The target was a longin domain-containing protein from a teleost fish: MSLILFALVVRVRDGLPLSASTDFQHNPELQERKQQLRTISKALSLFPDRGVVKGHDLNIYFLSSEGVSYMSVCDARLPAAMAFCFLEDLRWEFTAHMDNAKVALAARPYPFLEFGM

The starting binder was a 123-residue nanobody: QVQLQESGGGLVQAGSSLRLACAATGSDSKAQLSGWYRQAPGKQRGMVAIILIGDLTQYADSVKGRFTISRDNAKNTVYLQMNSLKPEDTATYYCHAFFDDDDDDEDGDGTYWGQGTQVTVSS

Structure prediction before any mutation:
């Protein structure tokens, strides 16, 4: 997935990070977008259930469902439909492997790293 | 204590423009994100536009191409330029800001809302 650069799964109510993709790119713009993605994740109550936060070269996409938000940083050339298709697939994989009660009660960051995005 | 004050609302005819302003006081920090929501009678409050540090933006589909959010960091003020106004844009417009300070100073962190400014667009 060459145009999907980073993914993050968070709990909506407080932005607790639940899982993240491995990032092997040390692109300064990507690092800036990851910081901005974390800001959005802490304020998800201000956002609709899905959306695009557009940047110059890299966009942030998110999809929130059932108290969890699936977020990614993607190259702006990626069609939005493809970005949301990825997030829907991620949601399906995460919900198939994770217990809603464990998500609601998690107290530490990245309690589901074994998910392995 | 962070306080947000909206201004710039009013009664205008369809096709007109308005510029809303949201001035923040009570914090030396810049908001990490800011935005505008609106609520019409009988409807839920919905997002209109959001802007982050780095000038990343998101707009509701119904306002794309007509509305522009911007900020002036020196004045701690966020603007919403509303062009080609339609009667369906009639609502109370609320600004919001989110502060998240990395230095462990929790004063002023969190989400703040303004009191609202009325925009009425007549046909």
């Amino acid at each position: 997935m060459s145009l999907i650069l980073f993914a993050l799964v968070v709990r909506v109510r407080d932005g607790l990070p639940l899982s993240a993709s491995t990032d092997f790119q040390h692109n300064p713009e990507l690092q800036e977008r990851k910081q901005q993605l974390r800001t959005i994740s802490k304020a998800l109550s201000l956002f609709p259930d899905r959306g695009v936060v557009k940047g110059h070269d890299l966009n942030i996409y998110f999809l929130s469902s059932e108290g969890v938000s699936y977020m990614s940083v993607c190259d702006a050339r990626l069609p939005a439909a493809m970005a949301f298709c990825f997030l829907e697939d991620l949601r399906w994989e995460f919900t198939a492997h994770m217990d809603n009660a464990k998500v609601a009660l998690a107290a530490r960051p990245y309690p589901f790293l074994e998910f392995g995005m | 204590q962070v306080q947000l004050q909206e201004s710039g609302g009013g009664l205008v005819q369809a096709g007109s423009s308005l510029r809303l302003a949201c001035a923040a006081t009570g914090s030396d920090s810049k908001a990490q994100l800011s935005g505008w929501y609106r609520q019409a009678p009988g409807k839920q409050r919905g997002m209109v536009a959001i802007i982050l540090i780095g000038d990343l933006t998101q707009y509701a589909d119904s306002v794309k191409g007509r509305f522009t959010i911007s900020r002036d960091n020196a004045k701690n003020t966020v603007y919403l330029q509303m062009n080609s106004l339609k009667p369906e844009d009639t609502a109370t417009y609320y600004c919001h800001a989110f502060f998240d300070d990395d230095d462990d100073d929790e004063d002023g962190d969190g989400t703040y809302w303004g009191q609202g400014t009325q925009v009425t667009v007549s046909s």

The target site had a helical side, including Arg33, Gln36, Thr39, Ile40, Lys42 and Leu46, a loop carrying Phe47 and Pro48, and a strand running from Val52 to Gly55. The nanobody's CDR2 met both helix and strand, while CDR1, CDR3 and several framework residues gathered around target Lys42 to Pro48. Numbering is sequential along each chain, with no antibody scheme applied.

All structures and changes in binding described here were computed, not measured. Each step mutated the reference, meaning the best nanobody up to that point.

## Step 1: p.Leu33Met and p.Gly108Pro

The p.Leu33Met, p.Gly108Pro double mutant looked like an improvement in predicted binding, and it became the reference. In CDR1, Leu33 had rested on target Phe47; the longer, more flexible methionine kept that contact and also reached target Leu46. Position 108, in CDR3, made no steady contact as either glycine or proline. Better hydrophobic packing was a plausible cause, but proline could also have stiffened the loop, so neither mutation could take sole credit.

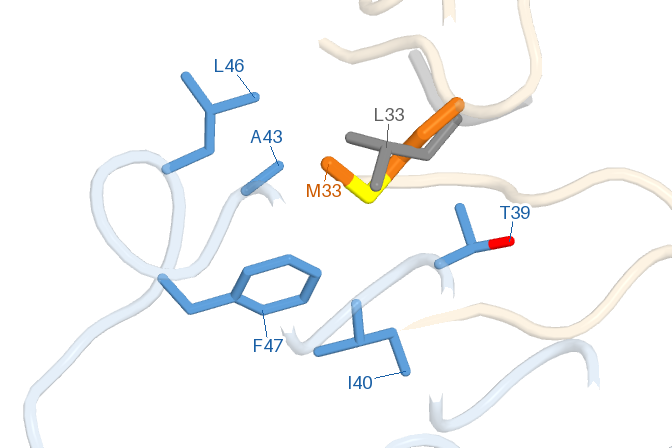
The p.Leu33Met site with target Thr39, Ala43, Leu46 and Phe47; in the close-ups the old side chain is gray, the new one orange and the target blue. Dashes in these pictures mark polar contacts in a single prediction; some don't hold up in repeat predictions, and the text doesn't count them.

## Step 2: p.Asp107Gly

For p.Asp107Gly, the computed call was improved binding, and the mutation was carried forward. Neither residue at this CDR3 position held a steady contact with the target, so contacts did not explain the gain. Removing one charge from a very acidic loop, or freeing its backbone, may have helped.

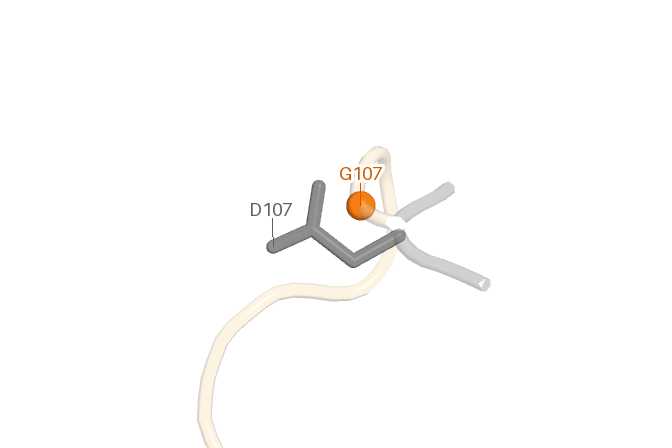
The p.Asp107Gly site, with no target residue near enough to be drawn.

## Step 3: p.Ile53Gln and p.Leu56Asp

In silico, p.Ile53Gln with p.Leu56Asp lowered affinity sharply, and the reference stayed. Both positions lay in CDR2, where the backbone of Ile53 had hydrogen-bonded to target Gln36 and Leu56 had nestled against target Arg33, Gln36, Val53, Lys54 and Ile60. The mutant could not be placed reliably on the target. Burying a carboxylate in place of leucine seemed the likelier problem, though the two mutations were not separated.

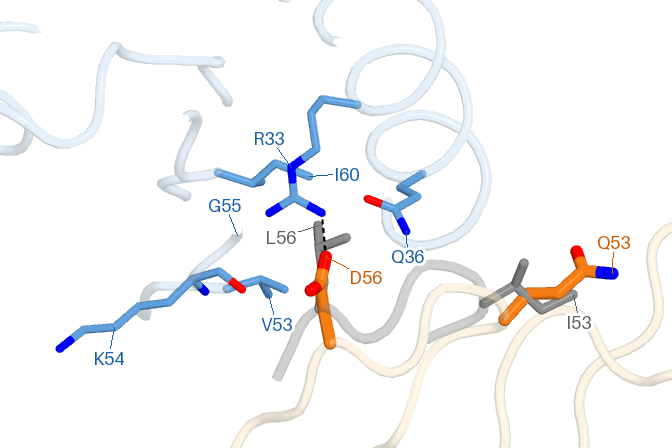
The p.Leu56Asp and p.Ile53Gln sites with target Arg33, Gln36, Val53, Lys54 and Ile60.

## Step 4: p.Leu56Gly

With p.Leu56Gly alone, predicted recognition of the target deteriorated badly, and the mutation was dropped. Glycine only grazed target Val53 and Lys54, and the nanobody's nearby Gln58 lost its packing on target Val53 too. The leucine side chain apparently filled the space between the target's helix and strand and helped seat the rest of CDR2.

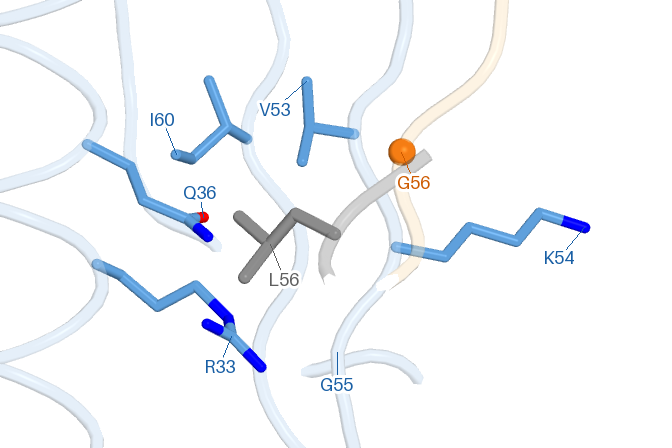
The p.Leu56Gly site with target Arg33, Gln36, Val53, Lys54 and Ile60.

## Step 5: p.Gln58Asp and p.Asp102Tyr

The variant carrying p.Gln58Asp and p.Asp102Tyr was modelled as a much weaker binder and was set aside. In CDR2, Gln58 had lain against target Val52, Val53 and Phe62, whereas aspartate kept only Val53. In CDR3, tyrosine gave up the salt bridge from Asp102 to target Lys42 and found no lasting replacement.

Nanobody Leu52 gained target Thr39, but Met33 lost target Leu46, Met47 lost target Pro48, and the backbone hydrogen bond from Thr57 to target Lys54 disappeared. A charge beside the hydrophobic strand residues may have unsettled the interface, although either mutation could have contributed.

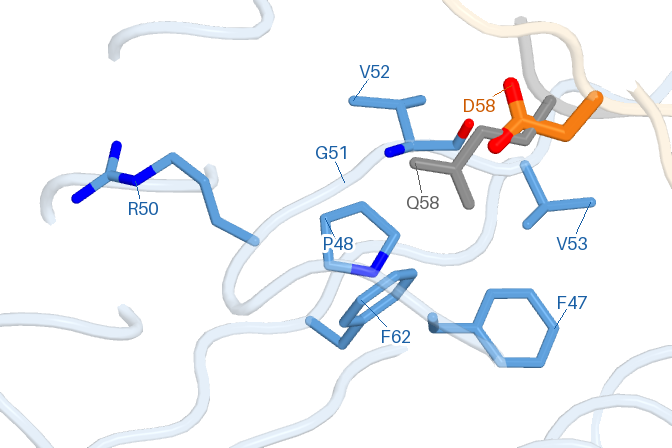
The p.Gln58Asp site with target Phe47, Val52, Val53 and Phe62.

## Step 6: p.Met33His and p.Asp102Glu

Grafting p.Met33His and p.Asp102Glu onto the reference greatly loosened its predicted grip, so neither was kept. Glutamate preserved the salt bridge to target Lys42. Histidine stayed on target Phe47 but traded Leu46 for Thr39, which nanobody Phe98 no longer packed against. Nanobody Gln32 and Leu56 picked up target Thr39 and Gly55, respectively. With the salt bridge intact, my suspicion fell on the rigid, polar ring at a hydrophobic position.

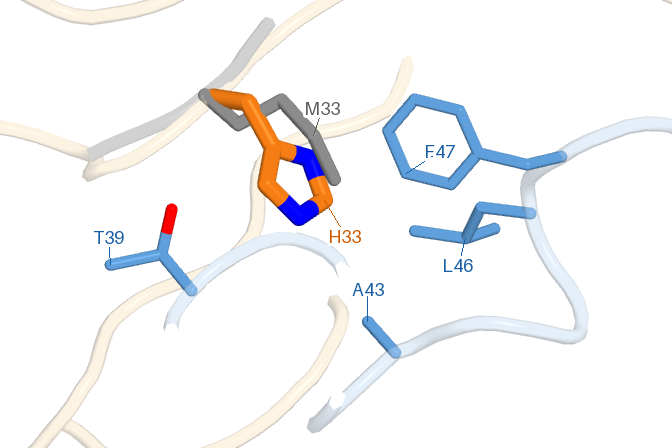
The p.Met33His site with target Thr39, Ala43, Leu46 and Phe47.

## Step 7: p.Gly54Thr

Honestly, p.Gly54Thr looked like a long step backward in the prediction, and it was discarded. Gly54, in CDR2, had only brushed target Glu32 and Gln36, yet the threonine mutant yielded no trustworthy binding mode. With so little contact to lose, the trouble may have been a β-branched side chain crowding the helix or distorting the loop.

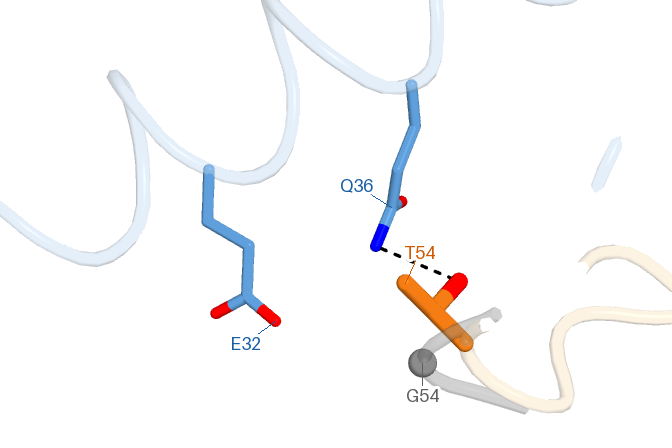
The p.Gly54Thr site with target Glu32 and Gln36.

## Step 8: p.Gly54Ile

For p.Gly54Ile, the computed call was greatly weakened binding, leaving the reference in place. Again, glycine's light touch on target Glu32 and Gln36 gave way to a complex that could not be modelled with confidence. Polar threonine and nonpolar isoleucine had fared alike, which pointed to their shared branched shape more than to polarity.

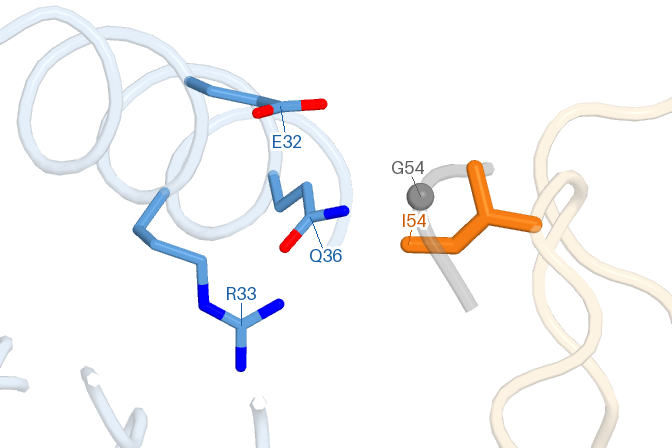
The p.Gly54Ile site with target Glu32, Arg33 and Gln36.

## Step 9: p.Leu56Ile

In silico, p.Leu56Ile cost a great deal of affinity, and leucine was retained. Isoleucine still reached target Arg33 and Val53 but let go of Gln36, Lys54 and Ile60. Nanobody Thr57 also lost its backbone hydrogen bond to target Lys54, and Gln58 came off target Phe62. Since these isomers are similarly hydrophobic, I inferred that the position of the branch mattered.

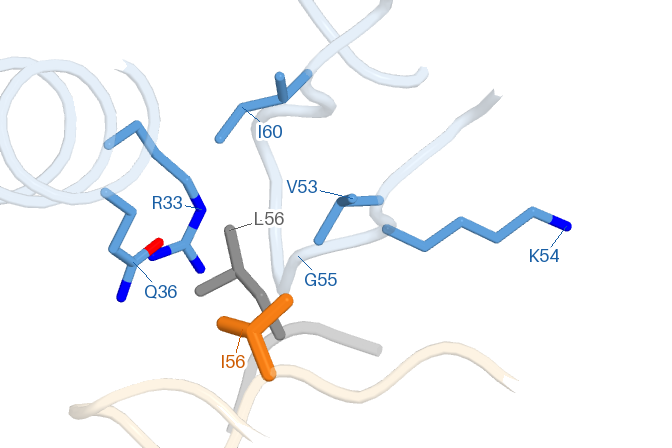
The p.Leu56Ile site with target Arg33, Gln36, Val53, Lys54 and Ile60.

## Step 10: p.Leu56Gly and p.Phe98Leu

When p.Leu56Gly was combined with p.Phe98Leu, modelled recognition fell steeply, and the pair was rejected. Leu56 had bridged the target's helix and strand, and Phe98, in CDR3, had covered target Thr39 and Ala43; without them no dependable placement emerged. The glycine had already been very damaging alone, so this said little about position 98.

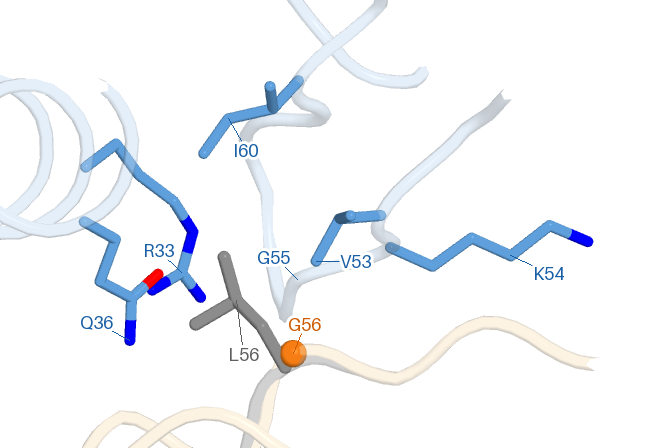
The p.Leu56Gly site with target Arg33, Gln36, Val53, Lys54 and Ile60.

## Step 11: p.Met33Ile

As a variant of the reference, p.Met33Ile was predicted to be a far weaker binder and went no further. Methionine had lain across target Leu46 and Phe47, while the isoleucine mutant had no convincing docked arrangement. Leucine had been accommodated here in the starting design, so branching right next to the backbone was a plausible culprit.

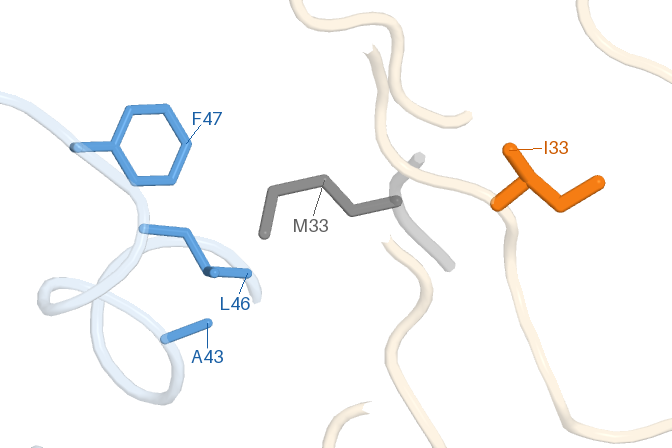
The p.Met33Ile variant laid onto the earlier design's pose, with target Ala43, Leu46 and Phe47.

## Step 12: p.Gln58Ser

Grafting p.Gln58Ser onto the reference improved its predicted grip, and this variant took over as the reference. Serine gave up glutamine's packing on target Val52 and Phe62 but stayed against Val53 and formed a hydrogen bond to the backbone of Val52. A short, neutral hydroxyl seemed well suited to the strand edge, adding a polar link near the one made by nanobody Thr57.

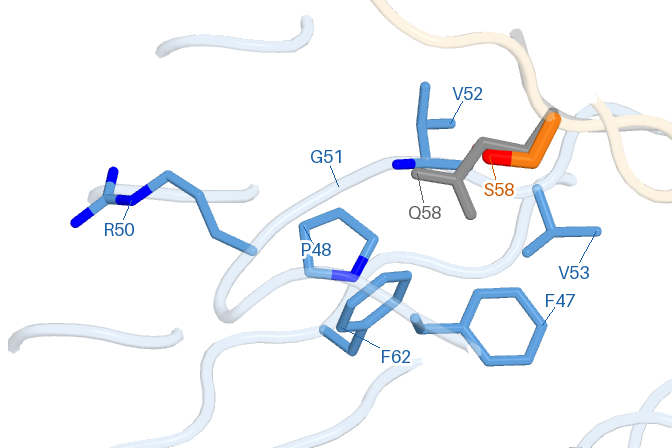
The p.Gln58Ser site with target Phe47, Val52, Val53 and Phe62.

## Step 13: p.Leu56Tyr

The p.Leu56Tyr mutant looked like a major setback for computed binding and was not adopted. Tyrosine kept target Arg33 and Gln36 and reached Gly55, but lost Val53 and Lys54. The large, flat ring probably could not settle against the strand as leucine had.

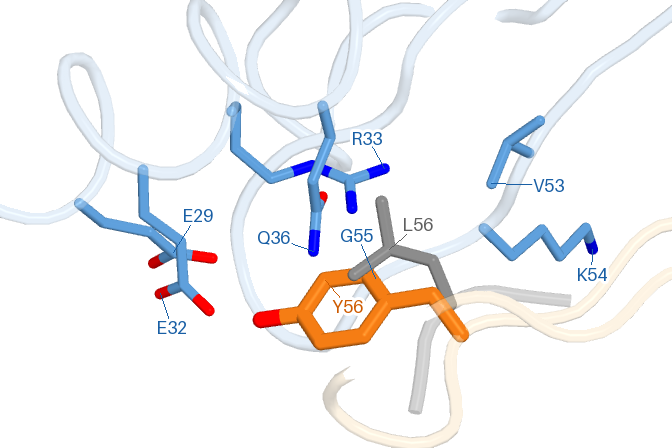
The p.Leu56Tyr site with target Arg33, Gln36, Val53, Lys54 and Gly55.

## Step 14: p.Ile53Ser and p.Gly54Pro

For p.Ile53Ser with p.Gly54Pro, the computed call was improved binding, and both entered the reference. The backbone hydrogen bond from position 53 to target Gln36 faded to a glancing contact, and proline made no steady contact where glycine had skimmed Gln36. Elsewhere, nanobody Leu52 gained target Thr39 and Phe98 gained target Lys42, while Leu56 lost target Lys54.

The benefit was presumably indirect, perhaps from a better-set CDR2 turn, and could not be assigned to either mutation. Position 54 evidently did not require glycine, at least beside serine.

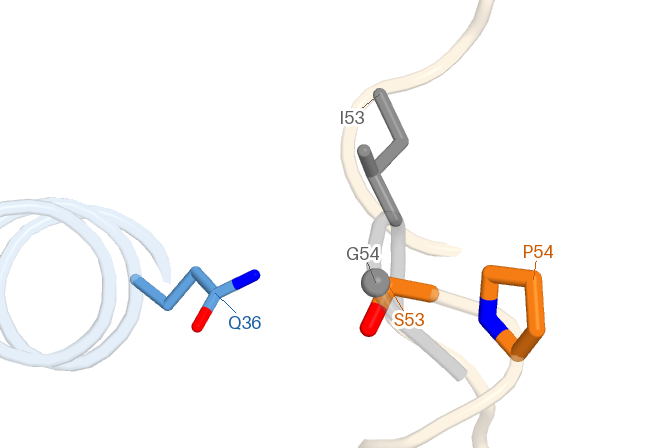
The p.Ile53Ser and p.Gly54Pro sites with target Gln36.

## Step 15: p.Asp102Pro

In silico, p.Asp102Pro left affinity about the same, and the reference kept its aspartate. Proline lost the salt bridge to target Lys42 and made no lasting contact of its own. That bridge therefore seemed dispensable, perhaps because nanobody Asp100 could pair with the same lysine. This strengthened the case against the mutations at 58 and 33 in steps 5 and 6, without proving it.

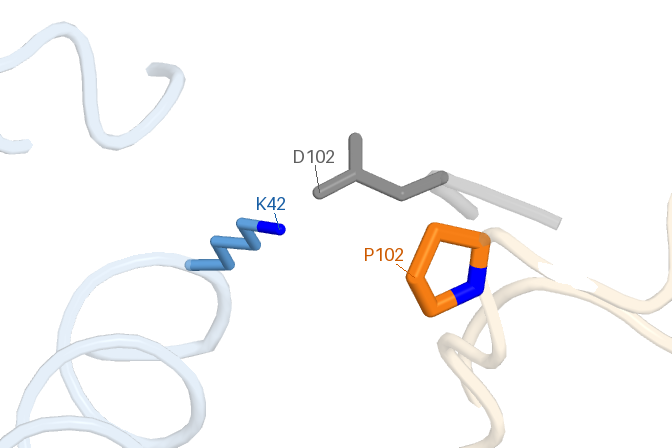
The p.Asp102Pro site with target Lys42.

## Step 16: p.Met33Arg and p.Asp55Gly

With p.Met33Arg and p.Asp55Gly, predicted recognition deteriorated severely, and both were dropped. The nanobody adopted a different pose, in which arginine had left methionine's partner, target Phe47, and only skimmed target Lys42, Ala43 and Leu46. In CDR2, Asp55 had lightly touched target Arg33 and Lys54 to His56; glycine held no steady contact. A positive charge on the hydrophobic patch, or the loss of an acid near basic target residues, could have driven the shift.

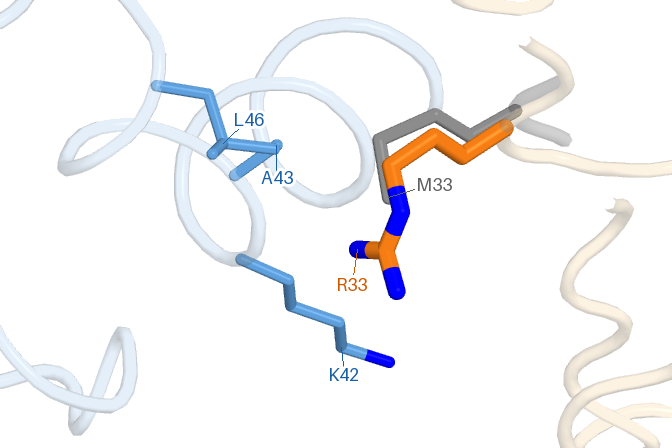
The p.Met33Arg site, with the old binder laid onto the new pose beside target Lys42, Ala43 and Leu46.

## Step 17: p.Ser58Val and p.Phe98Leu

The variant with p.Ser58Val and p.Phe98Leu was expected to bind much more weakly and did not replace the reference. Valine lay against target Phe47 and Val53 but lacked the hydroxyl that had bonded to the backbone of Val52. Leucine scarcely reached target Thr39 and Ala43, where phenylalanine had covered both, along with Lys42. Nanobody Leu52 also lost target Gln36, and Thr111 lost target Leu46. Either mutation could have accounted for the decline.

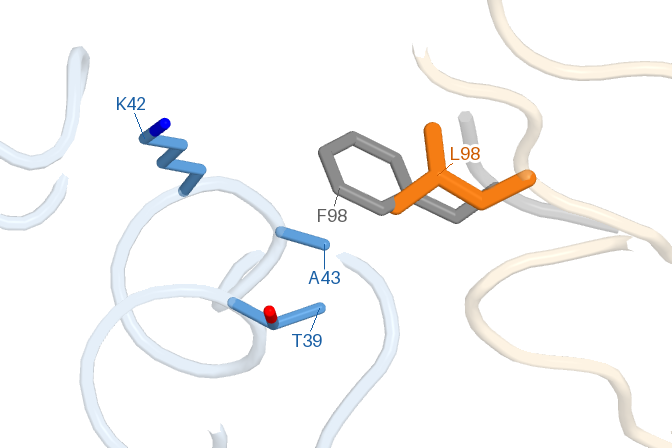
The p.Phe98Leu site with target Thr39, Lys42 and Ala43.

## What this target wanted

The best design was the reference from step 14: QVQLQESGGGLVQAGSSLRLACAATGSDSKAQMSGWYRQAPGKQRGMVAIILSPDLTSYADSVKGRFTISRDNAKNTVYLQMNSLKPEDTATYYCHAFFDDDDDDEGPDGTYWGQGTQVTVSS

It carried p.Leu33Met, p.Ile53Ser, p.Gly54Pro, p.Gln58Ser, p.Asp107Gly and p.Gly108Pro. Its predicted binding was far better than that of the starting nanobody, and its interface was modelled with confidence.

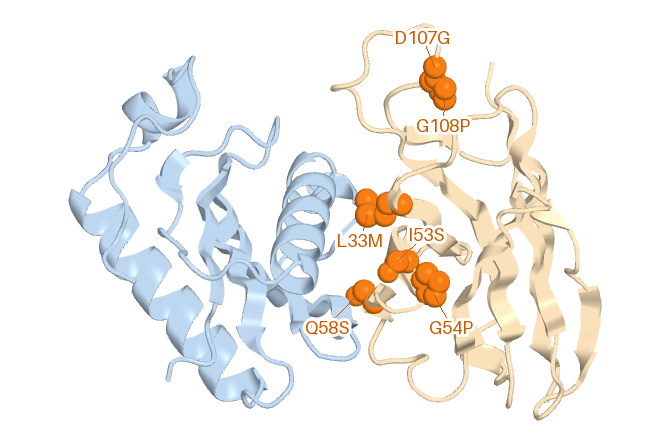
The whole final complex, with the target pale blue, the binder pale orange and the side chains that differ from the start as orange spheres.

The predictions favored a largely hydrophobic cover for target Leu46, Phe47 and Pro48, supplied by nanobody Met33, Tyr37, Met47, Ile50, His96, Thr111 and Trp113, with Tyr37 also bonding to the target backbone. Of these, only position 33 was varied, and methionine or leucine suited it. Along the target helix, the models placed nanobody Leu52 on Gln36, Thr39 and Ile40, and the aromatic Phe98 on Thr39, Lys42 and Ala43, with Asp100 and Asp102 pairing with target Lys42. The second of these acids appeared optional.

In CDR2, the predictions favored leucine specifically at 56, between the target's helix and strand, followed by Thr57 and a small hydrogen-bonding serine at 58 against the strand backbone. They also favored the Ser53–Pro54 pair and, away from the target, Gly107, with Pro108 tested only alongside Met33.

They argued most clearly against isoleucine at 33, β-branched residues at 54, and shrinking, enlarging or rebranching Leu56. Histidine or arginine at 33, aspartate at 56, aspartate or valine at 58 and leucine at 98 also looked worth avoiding, although each was seen only alongside a second mutation.